A leucine on a helix of the target, surrounded by binder side chains from two helices, is the most distinctive residue of this site. The target is an HNH nuclease domain-containing protein from unclassified Ounavirinae, possibly a single domain of it, and the binder is a 76-residue minibinder. Every structure and binding verdict here comes from computation rather than experiment.

Target sequence: MLSEGELFAKLSLETRYEKHKGKVYWLTKAKGHNVGDEVGRKQTNGYVSFCFRYKTILIHRFIYWLETGDTPDVVDHIDTIRHNNIFKNLRAATKKQNNQNSNQPRGITGLRGVTFNPVTGRYRARISAPDGRKISLGSFADKYEAKAVRDEKAKELFGEFFNGARIN

Starting binder: MTAAEVIRILRETLGEFMEIAGNSDDPDEILEQYIAAKAILLRLFEETGNEEVFRYQRRADKRMQEIRDAEAEKEQ

In silico complex, binder last:
């Protein structure tokens, strides 16, 4: 069974991506499509999708992969319009991160991996290890102290690859 | 087919596309060469499983996107 990324790689050989439209078009002819046809159709739930090799392909997930190489648990539409698949309108989340964020004031910290606990009034620093483990780095009164601790741990975990931009 | 033969075909395929993309003022000619290039990459991958095709695809796709972006700006 092919992974989603492997399936996307195969699909990418048959298609052309129009970044400024957030749309994908066929380069091949087969039963069900001609060269130049848009890949996928808007469904009643608003998503653009189609069946490819017995799997439902969500076009926004494919576009996200084309742009990033990643297949995160969730790819959301920022403007909530499910067929607006311009990459700037797409954001990645995990189901776990998405659930955790529903109970927090958005934007309070503004810092990756630093969350506020309104009961204690303190900031928690966390970081994902390369193997996916969530590492708790402690609780702090000052959100910038929490950030500094997280940054130091990131340097330790990702050292030679640390460039300040892509650390979870 | 050997890995060296695959790489040679990939270089030739990309080179032919890049030459047309850089020298033609006909969007249809450029698109036709792009389609031909992608078909060769698809066939190579189906026949050999050699993942180098994706490295060459990324280069061709990037160039085609640049051309398409420039065309869209002119239509504004």
């Amino acid at each position: 069974m092919l992974s989603e990324g492997e399936l996307f790689a195969k699909l990418s050989l048959e298609t052309r991506y129009e970044k400024h439209k957030g749309k994908v078009y066929w380069l091949t002819k087969a039963k069900g499509h001609n060269v130049g046809d848009e890949v996928g159709r808007k469904q009643t739930n608003g998503y653009v999708s189609f069946c490819f090799r017995y799997k439902t392909i969500l076009i926004h997930r494919f576009i996200y992969w084309l742009e990033t190489g990643d297949t995160p648990d969730v790819v959301d539409h920022i403007d909530t319009i499910r067929h607006n698949n311009i990459f700037k309108n797409l954001r990645a989340a995990t189901k776990k991160q998405n659930n955790q964020n529903s109970n927090q004031p958005r934007g309070i910290t503004g810092l990756r991996g630093v969350t506020f606990n309104p009961v204690t009034g303190r900031y928690r620093a966390r970081i994902s290890a390369p193997d996916g483990r969530k590492i708790s780095l402690g609780s702090f009164a000052d959100k910038y102290e929490a950030k500094a601790v997280r940054d130091e741990k990131a340097k330790e975990l990702f050292g030679e690859f640390f460039n300040g931009a892509r650390i979870n | 087919m050997t890995a060296a033969e695959v790489i040679r075909i990939l270089r030739e395929t990309l080179g032919e596309f890049m030459e047309i993309a850089g020298n033609s003022d006909d969007p249809d000619e450029i698109l036709e060469q792009y389609i031909a290039a992608k078909a060769i990459l698809l066939r190579l991958f189906e026949e050999t499983g050699n993942e180098e095709v994706f490295r060459y695809q990324r280069r061709a796709d990037k160039r085609m996107q640049e051309i398409r972006d420039a065309e869209a700006e002119k239509e504004q």

That leucine is Leu13, and the binder meets it with Lys38, Leu42 and Phe45 from helix 2 and Phe54 and Gln57 from helix 3. The rest of helix 3 runs past target Arg16, Glu18, Lys19 and His20. Each candidate makes replacements in the best binder so far, called the parent sequence, and is judged against it.

Carrying lysine 62 to arginine, the binder forms a predicted interaction with the target that is weaker than that of the parent sequence. Neither side chain at this helix 3 position holds a lasting contact with the target, so the contacts do not explain the loss. Lysine stays.

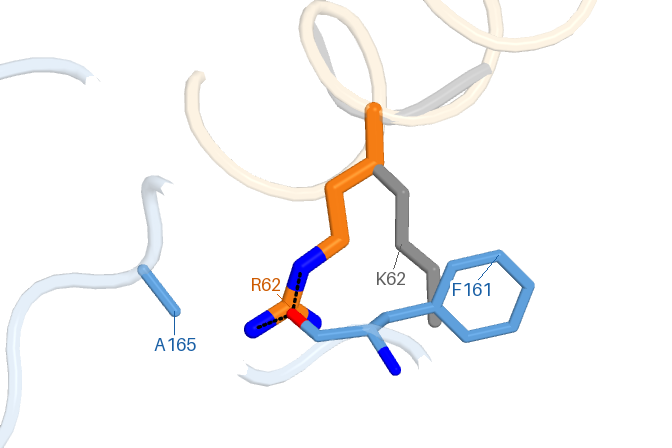
Lysine 62 to arginine near target Phe161 and Ala165, with the old binder overlaid on the new pose; the old side chain is gray, the new one orange and the target's residues blue. Only one of the repeated predictions is pictured each time, with dashes for its possible hydrogen bonds; the discussion ignores those that don't recur across predictions.

With alanine 72 to phenylalanine installed, the design is expected to prove a far superior binder. Both residues lie against target His20 from the far end of helix 3, but an aromatic ring offers the histidine much more surface than a methyl group does. Binder Asp69 also gains a salt bridge to target Lys19 and a hydrogen bond to His20, suggesting that the ring settles this whole end of the helix. This candidate becomes the parent sequence.

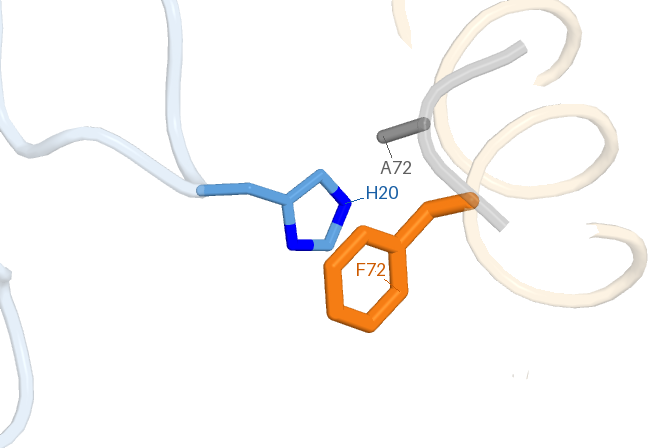
Alanine 72 to phenylalanine, beside target His20.

The candidate combining phenylalanine 45 to tyrosine, glutamate 51 to proline and arginine 68 to aspartate, set against the parent sequence, is a stronger predicted binder. Binder Tyr45 keeps the contacts with target Lys10 and Leu13, and position 51 has no steady partner before or after. Binder Arg68 pairs with target Glu18 but sits near the likewise positive Arg16, whereas Asp68 forms a salt bridge with that arginine. Binder Gln57 and Gln65 also gain hydrogen bonds to the backbone of target Ser12 and Tyr17, respectively. Turning repulsion into attraction plausibly helps, but no replacement is tested alone, and all three are carried forward.

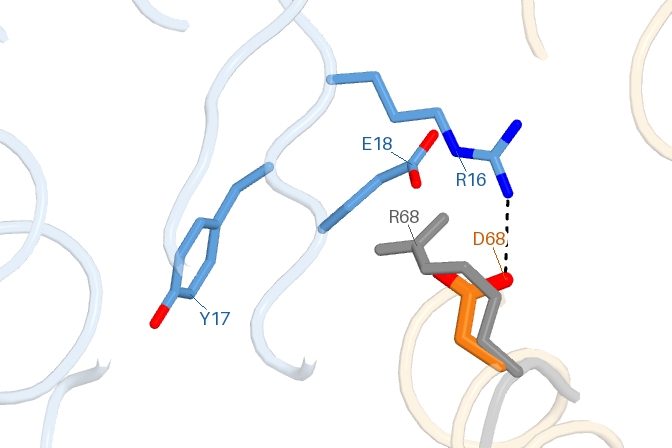
Arginine 68 to aspartate, with target Arg16, Tyr17 and Glu18.

The candidate with leucine 41 to tyrosine, leucine 42 to isoleucine and phenylalanine 54 to histidine is one to drop, predicted to bind far worse. Binder position 41 still only grazes target Leu13, 42 still meets Leu13 and Glu14, and 54 still meets Ala9 and Leu13. Farther off, binder Gln65 loses its hydrogen bond to target Tyr17, and binder Asp69 its salt bridge. A polar histidine or a differently branched isoleucine may fit the nonpolar patch poorly, though the effects cannot be separated.

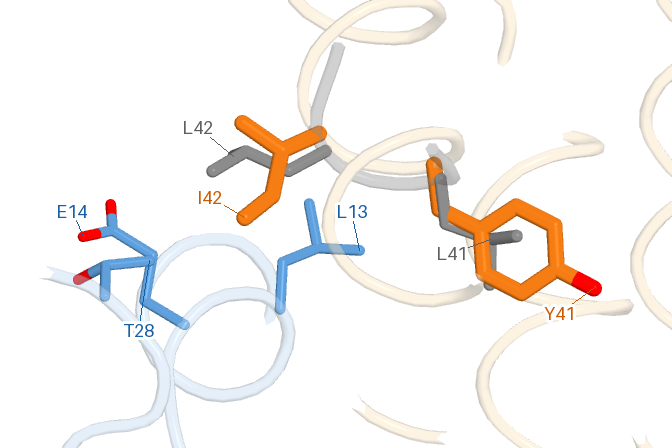
Leucine 42 to isoleucine and leucine 41 to tyrosine, with target Leu13, Glu14 and Thr28.

Carrying alanine 3 to aspartate, the binder forms a modelled interaction that roughly matches that of the parent sequence. Neither residue engages the target from this spot on helix 1, which fits the neutral result. The replacement is not kept.

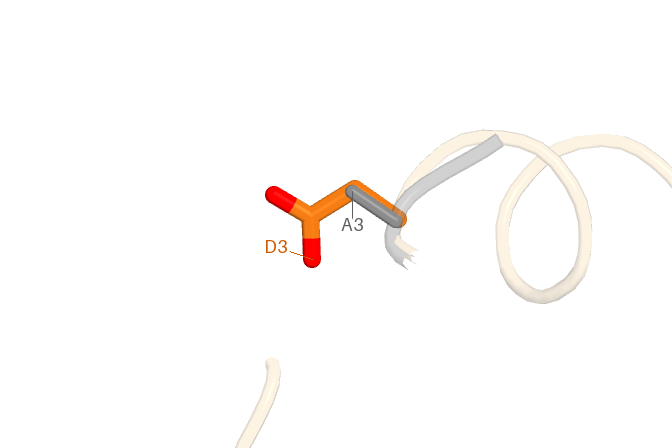
Alanine 3 to aspartate, with no target residue near enough to draw.

With phenylalanine 72 to histidine installed, the design is predicted to be a roughly equivalent binder, and phenylalanine stays. The new ring still rests on target His20. The hydrogen bond of binder Gln65 and the salt bridge of binder Asp69 disappear again, this time at no clear cost, so their loss alone is unlikely to explain a large decline.

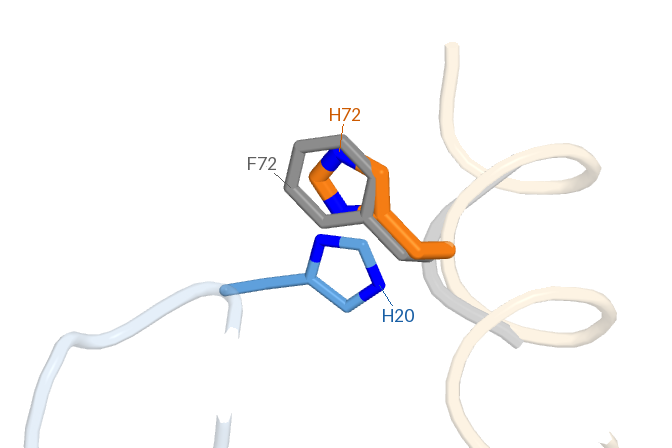
Phenylalanine 72 to histidine beside target His20, with the old binder overlaid on the new pose.

The candidate with leucine 31 to methionine, phenylalanine 54 to isoleucine and phenylalanine 72 to glutamate, set against the parent sequence, is a far weaker predicted binder and is discarded. Each position keeps its target partners: Arg16 for 31, Ala9 and Leu13 for 54, and His20 for 72. Binder Tyr45 now reaches target Ala9 and binder Arg58 bonds to the backbone of target Leu66, while the binder's Gln65 and Asp69 lose the same links as before. Removing the ring at 72 is a reasonable suspect, but the other replacements may share the blame.

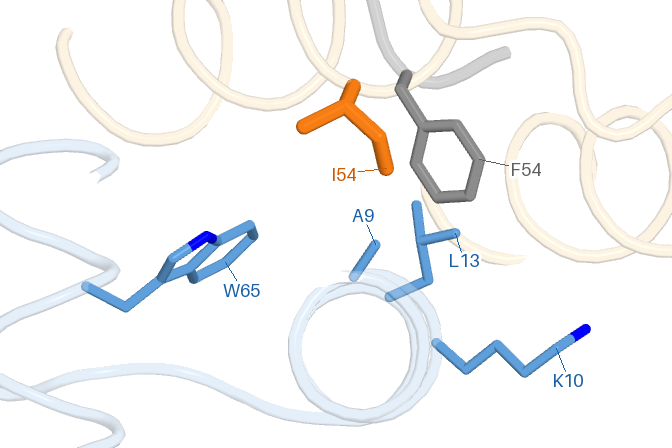
Phenylalanine 54 to isoleucine, with target Ala9, Lys10, Leu13 and Trp65.

Glutamine 65 to tyrosine brings no real gain or loss in predicted binding. The glutamine bonds to the backbone of target Tyr17 and leans on Lys19, while the tyrosine simply lies against Tyr17. The new packing seems to repay what is given up, and the parent sequence stands.

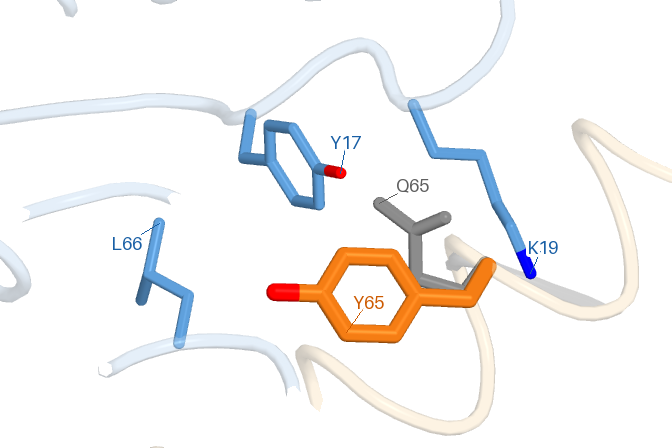
Glutamine 65 to tyrosine, with target Tyr17, Lys19 and Leu66.

Carrying leucine 42 to valine, phenylalanine 54 to histidine and glutamine 57 to leucine, the binder forms a far weaker predicted interaction and is set aside. In the parent sequence all three positions touch target Leu13, and binder Gln57 bonds to both the side chain and backbone of target Ser12. The candidate cannot be placed reliably on the target, so its contacts are unknown. Leucine cannot make those side-chain hydrogen bonds, and disturbing three neighbours of Leu13 together may be too much.

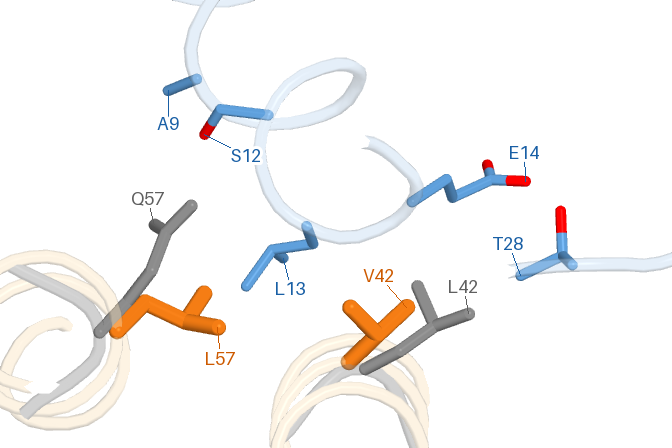
Glutamine 57 to leucine and leucine 42 to valine, overlaid on the earlier pose, with target Ser12, Leu13 and Glu14.

With isoleucine 35 to aspartate installed, the design is expected to prove an inferior binder. The isoleucine, on helix 2, nestles against target Leu27, whereas the aspartate only brushes Leu27 and Arg16 and forms no salt bridge. A nonpolar contact is apparently traded for a charge with no good partner, and isoleucine stays.

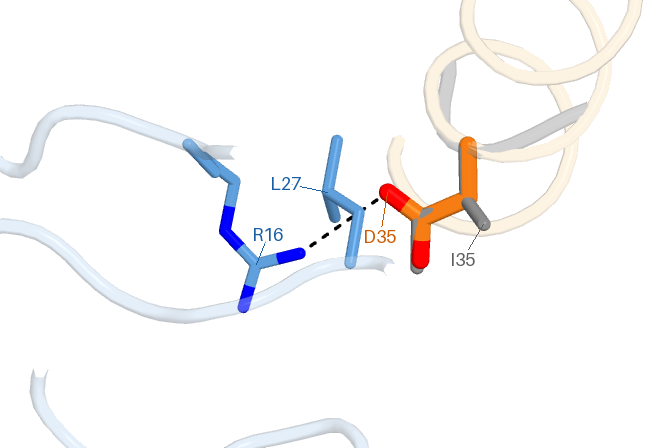
Isoleucine 35 to aspartate near target Arg16 and Leu27, with the old binder overlaid on the new pose.

The candidate with lysine 38 to arginine, leucine 42 to methionine and phenylalanine 54 to tyrosine is a weaker predicted binder than the parent sequence, and is not kept. Binder Arg38 retains the backbone bonds to target Ser12 and Thr15, but bonds to the backbone of Leu13 instead of packing against that residue. Binder Met42 adds target Thr28, and binder Tyr54 adds a backbone bond to target Ala9. Meanwhile the binder loses the packing of its Ile35 on target Leu27 and its Gln57 on target Ser12, along with its Gln65 hydrogen bond. The new side chains may win their contacts by unseating others.

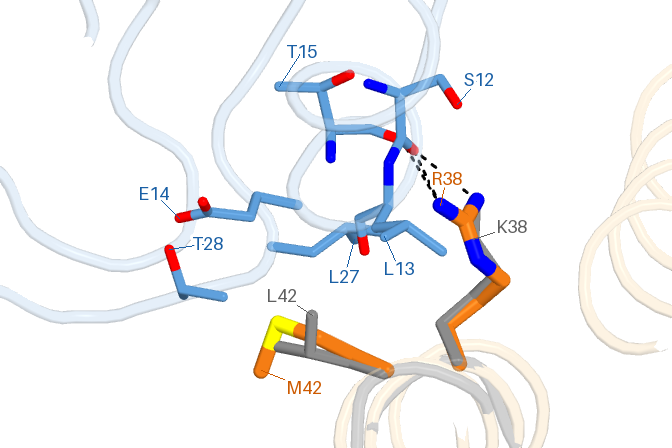
Lysine 38 to arginine and leucine 42 to methionine near target Ser12, Leu13, Thr15 and Thr28, with the old binder overlaid on the new pose.

Phenylalanine 72 to tyrosine gives no clear gain or loss in computed binding, so phenylalanine remains. Tyrosine covers target His20 as well. Three different rings now perform alike here, which suggests that the flat face matters more than its polar groups.

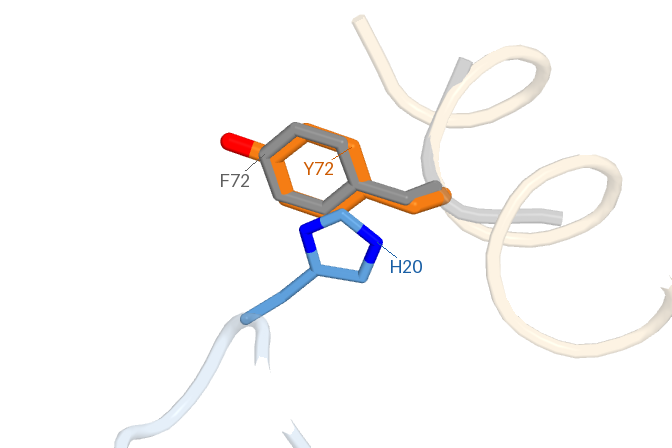
Phenylalanine 72 to tyrosine, beside target His20.

Carrying glutamine 65 to methionine, the binder forms a predicted interaction stronger than that of the parent sequence. Methionine gives up the backbone bond to target Tyr17 and the contact with Lys19, and lies against Tyr17 and Glu67. Binder Tyr45 gains a hydrogen bond to target Lys10, binder Phe54 now touches that lysine, and binder Arg58 bonds to the backbone of target Trp65. A flexible nonpolar chain may fit here better than either glutamine or a rigid tyrosine. The replacement is carried forward.

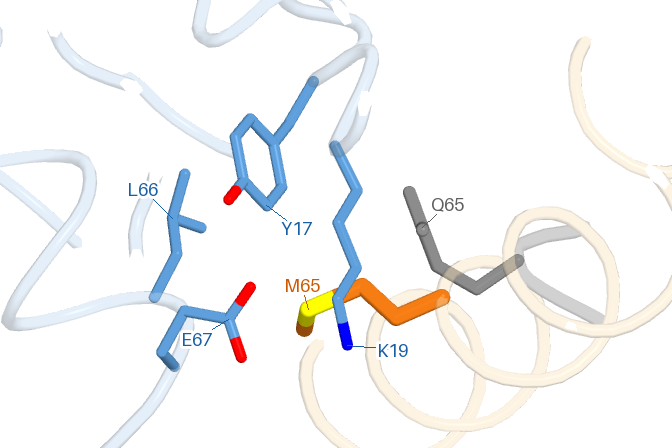
Glutamine 65 to methionine, with target Tyr17, Lys19, Leu66 and Glu67.

With lysine 38 to tyrosine, lysine 62 to tyrosine and aspartate 69 to leucine installed, the design is predicted to be a far inferior binder and is rejected. In the parent sequence, binder Lys38 bonds to the backbone of target Ser12 and Thr15, binder Lys62 now bonds to that of target Glu67, and binder Asp69 holds target Lys19 and His20. No trustworthy arrangement emerges for the candidate. Removing these polar anchors together is a likely cause, with the share of each unknown.

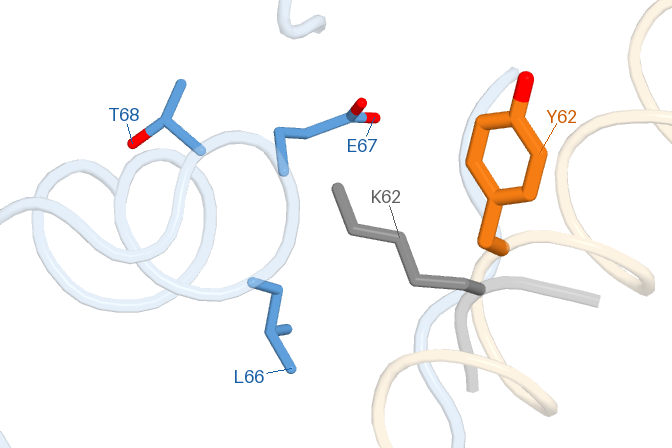
Lysine 62 to tyrosine, overlaid on the earlier pose, with target Leu66, Glu67 and Thr68.

The candidate with leucine 41 to phenylalanine, glutamine 57 to asparagine and lysine 62 to arginine, set against the parent sequence, is a stronger predicted binder and takes its place. Binder Phe41 still only skims target Leu13. Binder Asn57 keeps the hydrogen bond to target Ser12 and the contact with Leu13, though it no longer packs against the serine, and binder Arg62 keeps the backbone bond to target Glu67. Such similar contacts leave the gain unexplained. Arginine 62 alone is unfavorable in the starting design, so either its setting now differs or its companions outweigh it.

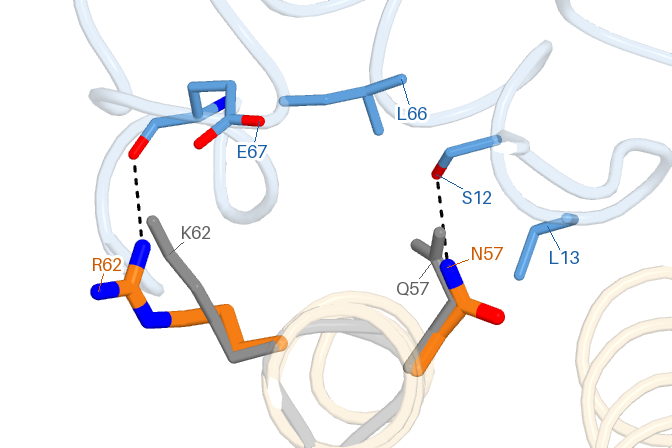
Glutamine 57 to asparagine and lysine 62 to arginine near target Ser12, Leu13, Leu66 and Glu67, with the old binder overlaid on the new pose.

The candidate with glutamate 32 to aspartate, phenylalanine 54 to leucine and phenylalanine 72 to tyrosine shows no real predicted gain or loss, and is not adopted. Binder position 32 has no regular partner either way, and 72 stays on target His20. Binder Leu54 lets go of target Lys10 but still covers Ala9 and Leu13, which may be enough.

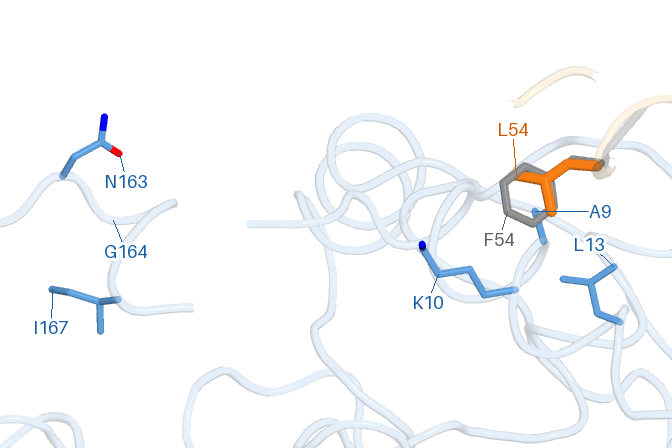
Phenylalanine 54 to leucine, with target Ala9, Lys10 and Leu13.

Carrying phenylalanine 54 to methionine, the binder forms a modelled interaction that about matches that of the parent sequence, and phenylalanine stays. Methionine reaches the same target residues, Ala9, Lys10 and Leu13, implying that this position can supply its nonpolar surface without a ring.

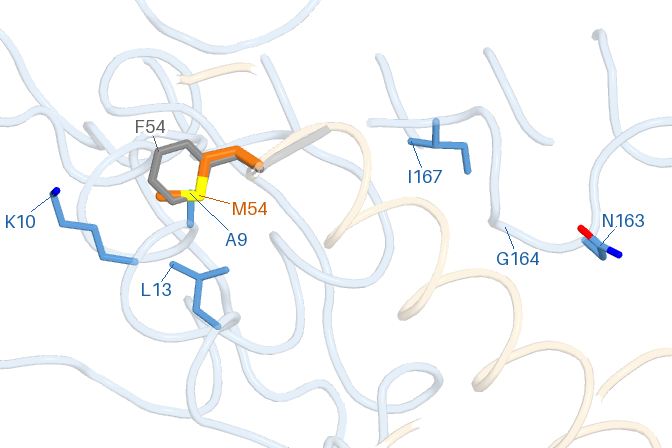
Phenylalanine 54 to methionine, with target Ala9, Lys10 and Leu13.

The best design overall carries Phe41, Tyr45, Pro51, Asn57, Arg62, Met65, Asp68 and Phe72. It is predicted to bind far better than the starting design, through a confidently modelled interface.

Final binder: MTAAEVIRILRETLGEFMEIAGNSDDPDEILEQYIAAKAIFLRLYEETGNPEVFRYNRRADRRMMEIDDAEFEKEQ

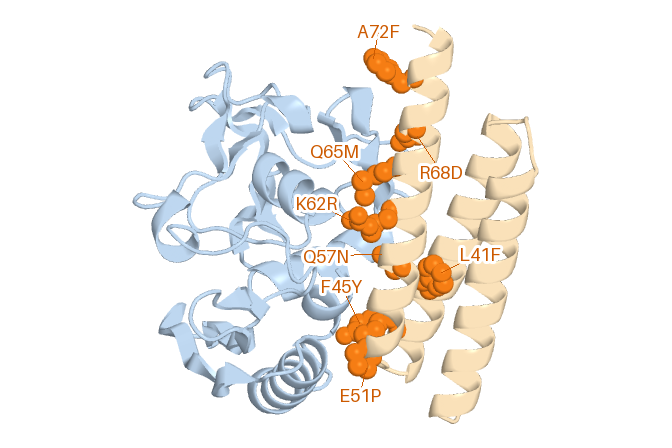
The whole final complex, with the target pale blue, the binder pale orange and the side chains that differ from the start as orange spheres.

For this target, the predictions favor a largely nonpolar collar around Leu13, built from binder Leu42, Tyr45 and a phenylalanine or methionine at 54, where leucine also seems tolerated. Beside it they favor hydrogen bonds from binder Lys38 to the backbone of target Ser12 and Thr15 and from an amide at 57 to Ser12, with position 35 kept nonpolar. Along helix 3, binder Arg58 and Arg62 reach the target backbone from Trp65 to Glu67, and aspartates at 68 and 69 answer target Arg16 and Lys19. The clearest single gains come from methionine at 65, against target Tyr17 and Glu67, and an aromatic ring at 72, against target His20.

The predictions disfavor aspartate at binder position 35 and a side chain as small as alanine at 72. On the less certain evidence of combined replacements, they also discourage histidine at 54, isoleucine or valine at 42, glutamate at 72, a positive charge facing target Arg16, and trading the polar anchors at 38, 57, 62 and 69 for aromatic or nonpolar side chains.